# Reading a helical interface: a minibinder against a DUF1801 protein

Let us begin with a leucine near the end of a helix, a greasy side chain at a site that is also rich in acidic residues. It belongs to our target, a DUF1801 domain-containing protein.

The target sequence: MRSILRPAALIETWFDNLRPEQRDLARILRALVQDASSELVQTVKWGNLMFTHEGTHAVAIVMHKDHANLQIFNGASLSDQFPELEGTGRGMRHIRFRYRYPVDEDLVREVVQACVDLMALSPRTGPGALTEEH

Our starting design, an 82-residue minibinder: DEELTEEEKKEKAKRKLKIAKRFVRRAARRQKKAGSSPKNLKKFKRVMKKAKKIISANLEYLDEESVKEFFELMDDFLKEFE

Predicted structure:
Amino acid sequence: MRSILRPAALIETWFDNLRPEQRDLARILRALVQDASSELVQTVKWGNLMFTHEGTHAVAIVMHKDHANLQIFNGASLSDQFPELEGTGRGMRHIRFRYRYPVDEDLVREVVQACVDLMALSPRTGPGALTEEH
Amino acid sequence: DEELTEEEKKEKAKRKLKIAKRFVRRAARRQKKAGSSPKNLKKFKRVMKKAKKIISANLEYLDEESVKEFFELMDDFLKEFE
Repeated sequence: MRSILRPAALIETWFDNLRPEQRDLARILRALVQDASSELVQTVKWGNLMFTHEGTHAVAIVMHKDHANLQIFNGASLSDQFPELEGTGRGMRHIRFRYRYPVDEDLVREVVQACVDLMALSPRTGPGALTEEH
Repeated sequence: DEELTEEEKKEKAKRKLKIAKRFVRRAARRQKKAGSSPKNLKKFKRVMKKAKKIISANLEYLDEESVKEFFELMDDFLKEFE
């Protein structure tokens, strides 16, 4: 039997398919992202928990075997302010989180708020970073 | 497909100014939290220059007093870390 899942059900399924340590970290990160901005819409895309601001990708939570990445789609434009951002792509940066380690909650809130603020200040932040797809 | 009204343009510009103030205050707090680290002053100045450029592009729809206040705020932060 096949059914079409609603966005909320897709998110529940995404969490249910995580290992316990992944789920614990994912819940913490999701709560911090939501705390940082009320303007983000959640969905599941490409197997990741995605957050969009006015239809444009802003943030993603990506679970890997031994860590999670908080992906910041306009992160290259934020790297002067946030030395914690990693990556070499044209627009996207990330912060890495190990499953057994504490989360720097202020860092997550600050980088997500800065991401959304920059999107609001400059709707076309960085070349190619403003499309729904890279 | 109609253009934004002048009042709508003013409203959007005021929102950008409010957000820009938050953005620069966050940058200043992070610079202060890093301590007296001299290596990042150049990066901090680039963040401030970016914010000034964005607000300068919106001057037409912002009142002069609010714009003065914003640039004074930024200058105060720059002096704090010199």

Every structure and outcome here comes from computation on the interface, and none from experiment.

That leucine is target L121, and binder residues K16, I19, A20, F23 and I54 gather around it. Arginines along the binder's first helix pair with target acids, including E84, E110 and D117, while its second helix meets target D80 and Q81. A script picks the mutations, always in the binder. Each variant is built on and compared with the incumbent, the best design so far.

## 1. R29K and R46V

R29K with R46V is expected to hurt. Lysine keeps the salt bridge to target E110, but valine cannot replace the one to target D80, which is the likelier cost.

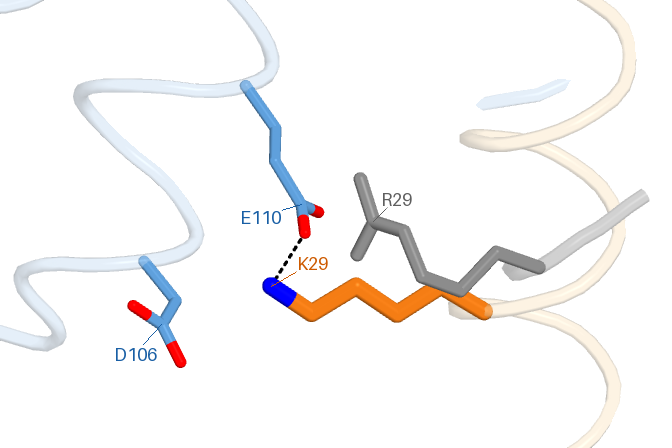
R29K beside target D106 and E110, with the old side chain gray, the new one orange and target residues blue. Each close-up shows one of several predicted models, with close polar atoms joined by dashes; a bond that most other predictions lack is treated as absent in the text.

## 2. F23N and R30F

With F23N and R30F, predicted affinity decreases sharply. In the incumbent, F23 nestles among target L78, A114, L118 and L121, while R30 pairs with target E84 and E110. The variant cannot be placed reliably, plausibly because it gives up both hydrophobic bulk and charge.

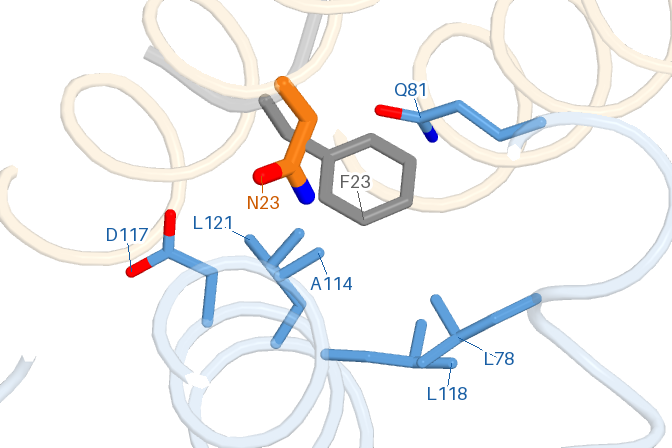
F23N laid onto the incumbent's pose, near target L78, A114, L118 and L121.

## 3. K16W, R22H and K43P

The modelled interaction gets weaker with K16W, R22H and K43P. Tryptophan reaches target L118 as well as L121, but histidine loses the salt bridge to target D117, and proline lets go of target D80. The binder also shifts, so blame is hard to assign.

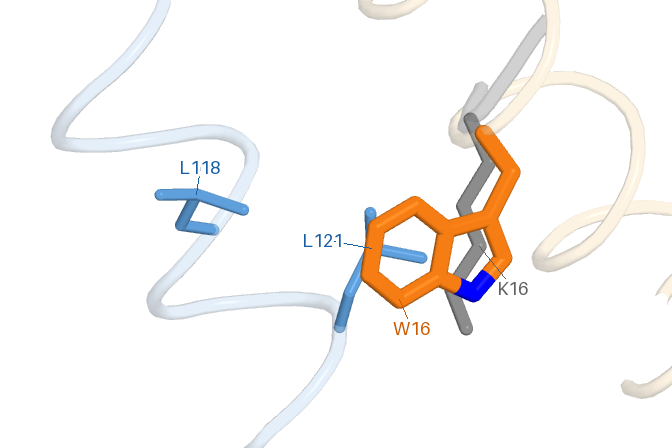
K16W near target L118 and L121, with the old binder laid onto the new pose.

## 4. S56E and N58S

S56E and N58S leave predicted affinity essentially unchanged. Some contacts rearrange elsewhere, but neither of these second-helix positions consistently meets the target, before or after. The incumbent stays.

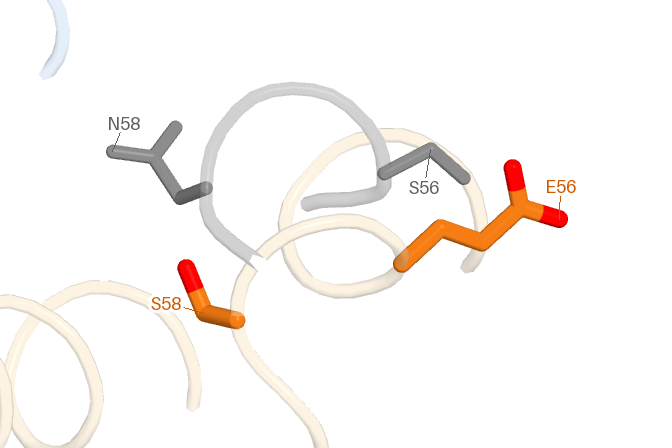
N58S and S56E, with no target residue close enough to draw.

## 5. R15K, F23G and R30L

Together, R15K, F23G and R30L are computed to be strongly unfavorable. Lysine drops the salt bridge to target E39, and glycine gives up all the ring's packing. Leucine still lies against target Q81 and F82, but has no charge for the nearby acids.

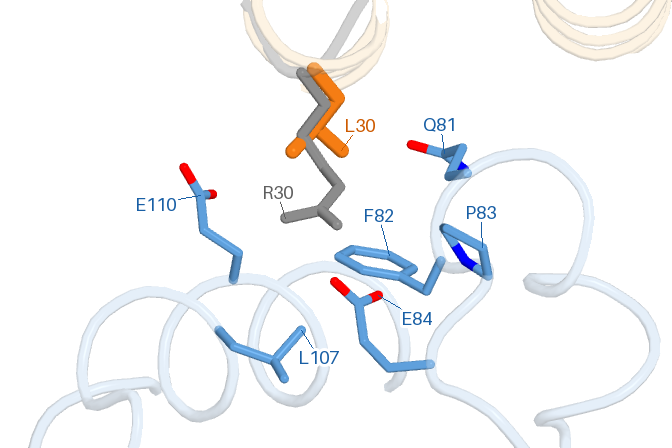
R30L among target Q81, F82, E84 and E110.

## 6. K16I and I19G

K16I with I19G is expected to hurt badly. Binder position 16 keeps touching target L121, whereas glycine loses I19's packing against target D117 and L121. Glycine also tends to destabilize helices, which may add to the damage.

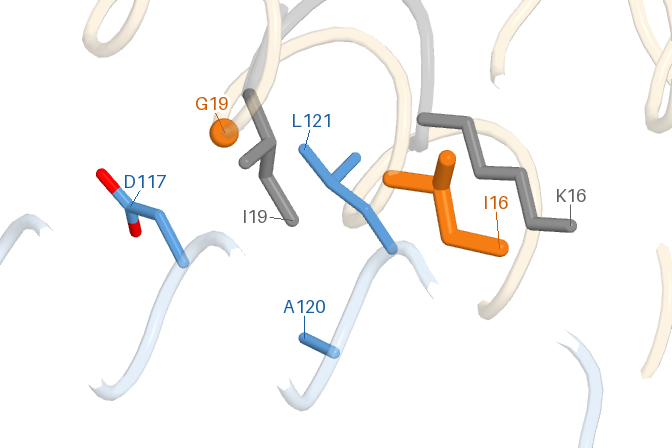
K16I and I19G facing target D117, A120 and L121.

## 7. R30Y and I54V

R30Y and I54V make the modelled interaction much weaker. Valine still reaches target L121. Tyrosine rests on target F82 and E110, but lacks arginine's salt bridges and its hydrogen bond to the target Q81 backbone, suggesting that packing alone is a poor substitute.

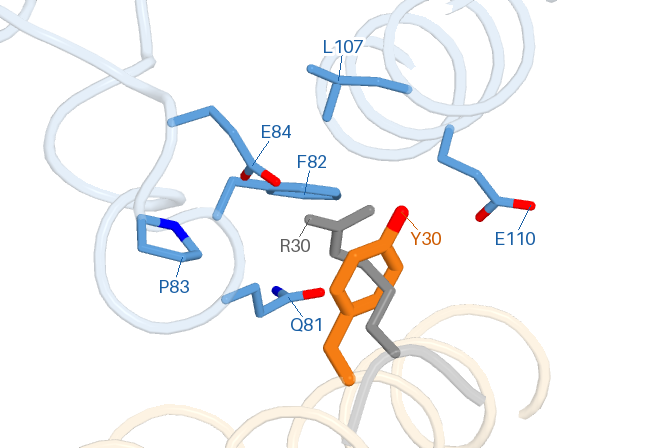
R30Y beside target Q81, F82, E84 and E110.

## 8. R26Q, R30K and V47I

Predicted affinity decreases with R26Q, R30K and V47I. Isoleucine keeps valine's contacts. Glutamine finds the backbone of target E110 but forfeits the salt bridge to target D117. Notice that lysine, although positive, no longer pairs with target E84 or E110, so arginine's reach and forked tip may matter.

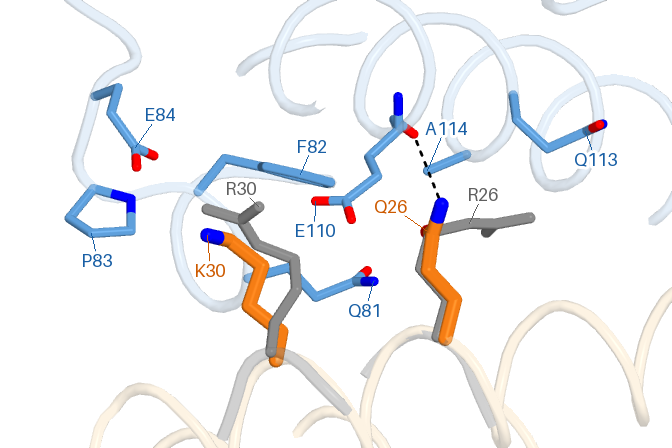
R26Q and R30K near target Q81, E84, E110 and Q113.

## 9. R22N and R26Y

The pair R22N and R26Y is computed to be highly unfavorable. Both arginines form salt bridges with target D117, and neither replacement can. Tyrosine's packing against target F82, E110 and A114 apparently does not compensate.

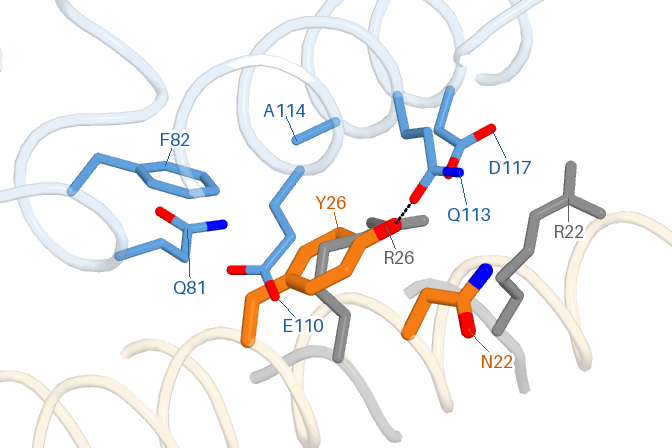
R26Y and R22N with target F82, E110, Q113 and D117.

## 10. F23Y and R30M

F23Y and R30M bring a large decrease in predicted affinity. No dependable arrangement of the complex emerges, so we can only infer the cause: tyrosine may push a hydroxyl among the target's leucines, and methionine cannot pair with its acids.

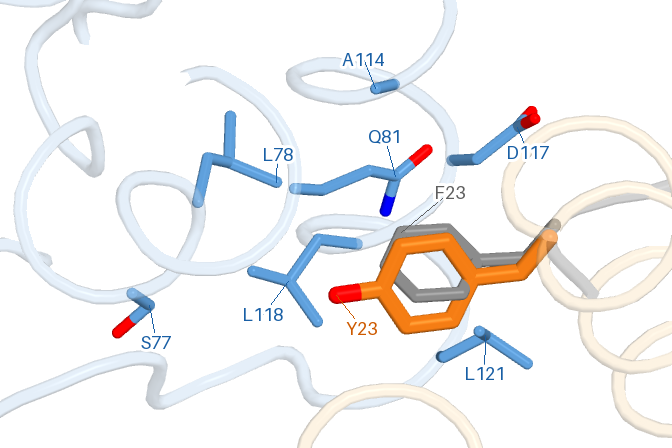
F23Y laid onto the incumbent's pose, beside target L78, Q81, L118 and L121.

## 11. A20L and K21I

A20L with K21I is expected to help. Like alanine, leucine touches target L121, and its larger surface probably covers that residue better. Binder position 21 stays off the target, though its contribution is not isolated. Elsewhere, binder I54 picks up target L130. Both mutations carry forward into the new incumbent.

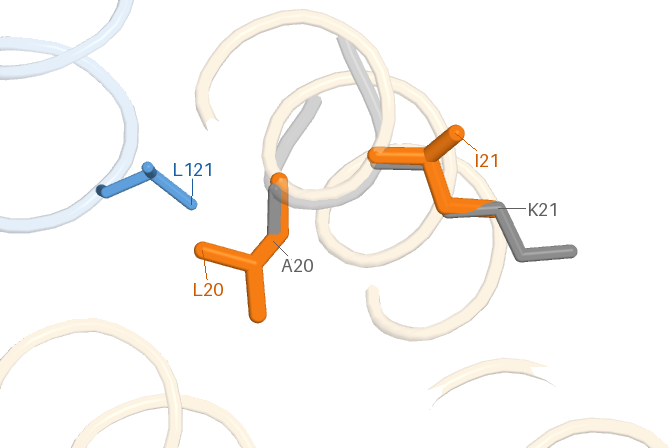
A20L and K21I with target L121.

## 12. R26L and A34F

R26L and A34F weaken the modelled interaction. Leucine stays against target E110 and A114 but loses the salt bridge to target D117, while phenylalanine makes a new contact with target P83. Either change could be responsible.

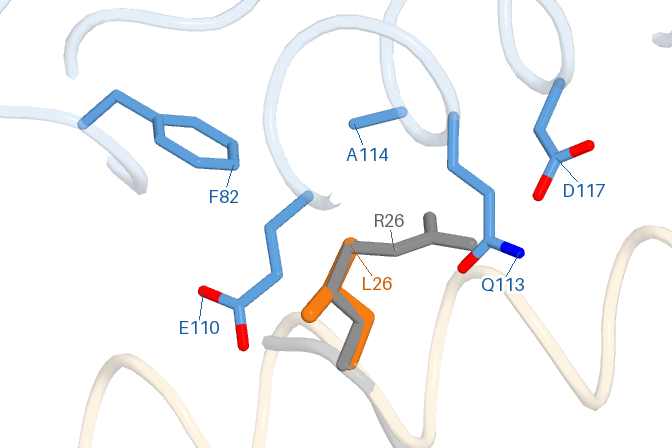
R26L near target E110, Q113, A114 and D117.

## 13. L20W, R26Y and A27Y

L20W, R26Y and A27Y are expected to hurt greatly. The binder's placement becomes uncertain. Crowding is a reasonable guess, especially where its small A27 sits against target Q81 in the incumbent.

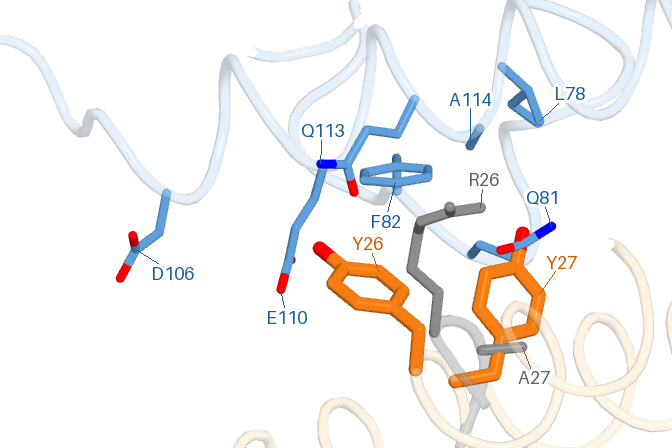
R26Y and A27Y laid onto the incumbent's pose, near target Q81, F82, E110 and A114.

## 14. R22Q, F23Y and R46V

Predicted affinity decreases steeply with R22Q, F23Y and R46V. There is no trustworthy model of the new contacts, but the mutations remove charged partners of target D117 and D80, and add a hydroxyl to a ring that normally sits among leucines.

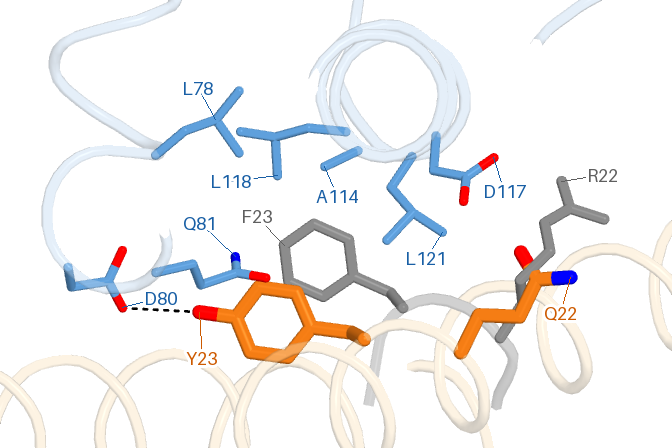
F23Y and R22Q with target L78, D117, L118 and L121.

## 15. L20G and N58S

With L20G and N58S, the modelled interaction gets far weaker. Glycine loses hold of target L121, and binder F23 slips from target L78 and Q81. Since N58S lies off the interface and also appears in a neutral variant, L20G is the likely cause.

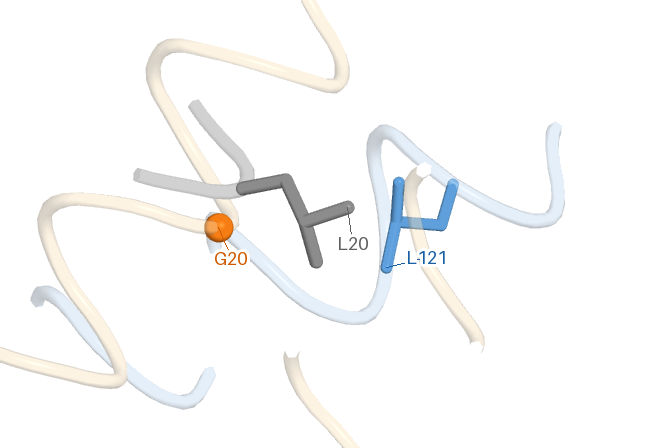
L20G opposite target L121.

## 16. R26L, R29K and F71L

The combination R26L, R29K and F71L is computed to be favorable. Leucine 26 retains only its packing against target E110, while lysine forms a salt bridge with that acid, which the incumbent's R29 merely grazes. Binder position 71, on the third helix, has no lasting target contact.

R26L and R29K each appear in an earlier losing variant, so context or an indirect effect of F71L may matter; the contacts do not settle it. This variant becomes the incumbent.

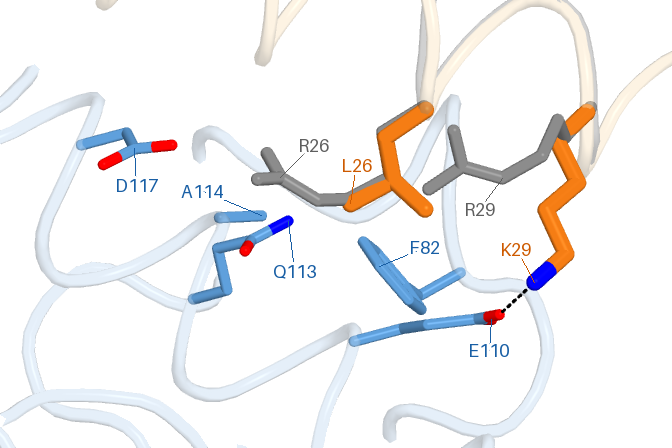
R26L and R29K beside target E110, Q113 and D117.

## 17. R22K and L26R

R22K with L26R decreases predicted affinity. The restored arginine regains its salt bridge to target D117, but lysine hardly reaches that acid and loses target Q113. Perhaps the acid is better served from binder position 22.

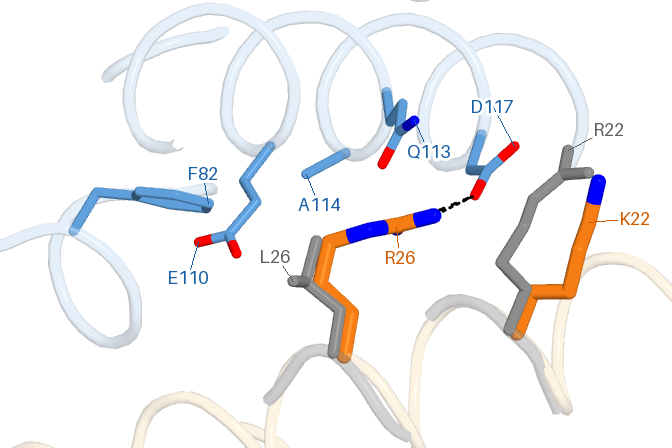
L26R and R22K near target E110, Q113, A114 and D117.

## 18. K14R, K42A and A57P

K14R, K42A and A57P are computed to be roughly neutral. None of these positions holds on to the target in either design, and the mutations are not kept.

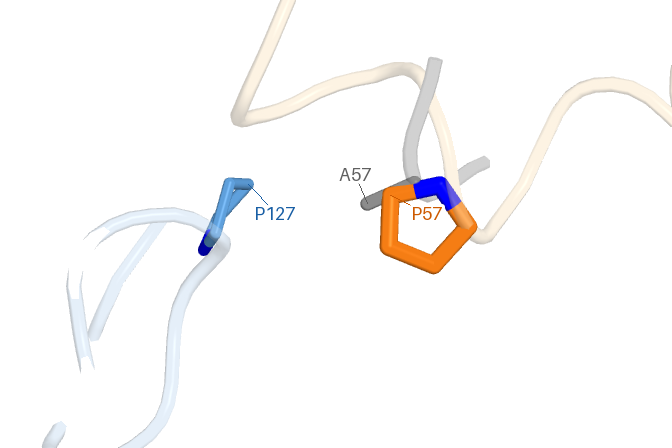
A57P near target P127.

## 19. F23V and V47M

F23V and V47M leave the modelled interaction much weaker. The binder shifts, and valine meets target D117 and L130 instead of the hydrophobic patch that phenylalanine fills. Methionine only brushes target Q81 and L130. Losing the ring is probably the larger cost.

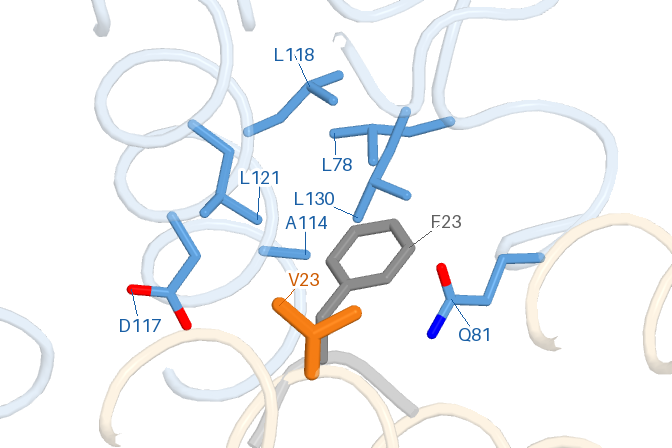
F23V among target L78, D117, L118, L121 and L130.

## What this target wants

The best design is variant 16, carrying A20L, K21I, R26L, R29K and F71L. Its interface is confidently modelled, and its predicted affinity is far above that of the start.

The final sequence: DEELTEEEKKEKAKRKLKILIRFVRLAAKRQKKAGSSPKNLKKFKRVMKKAKKIISANLEYLDEESVKEFLELMDDFLKEFE

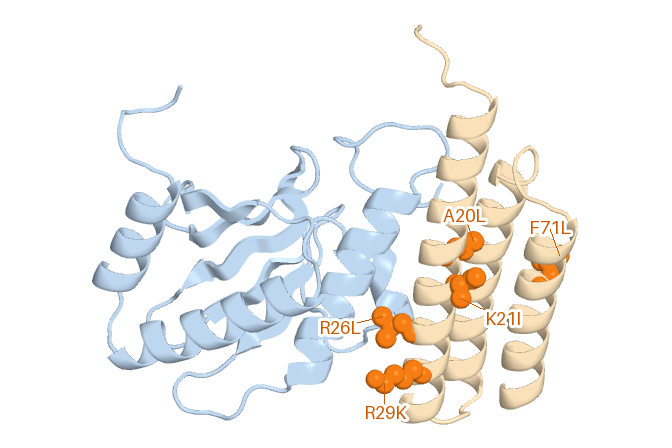
The final complex, with the target pale blue, the binder pale orange and side chains that differ from the start as orange spheres.

Because the mutations come in groups, lessons about single positions are inferences. The predictions favor a hydrophobic cluster around target L121, built from binder I19, L20 and I54, with phenylalanine at binder position 23 extending to target L78, A114 and L118.

Beside that cluster, they favor well-placed positive charge: binder R22 for target D117, binder R30 for target E84 and E110, and binder R46 for target D80. Leucine at binder position 26 and lysine at 29 suit target E110, at least together and alongside F71L.

The predictions argue against glycine at binder positions 19 or 20, tyrosine at 26, and every tested replacement of binder R22, F23, R30 or R46. What they favor is a helix that covers the target's leucines snugly and reaches its acids with long, positive side chains.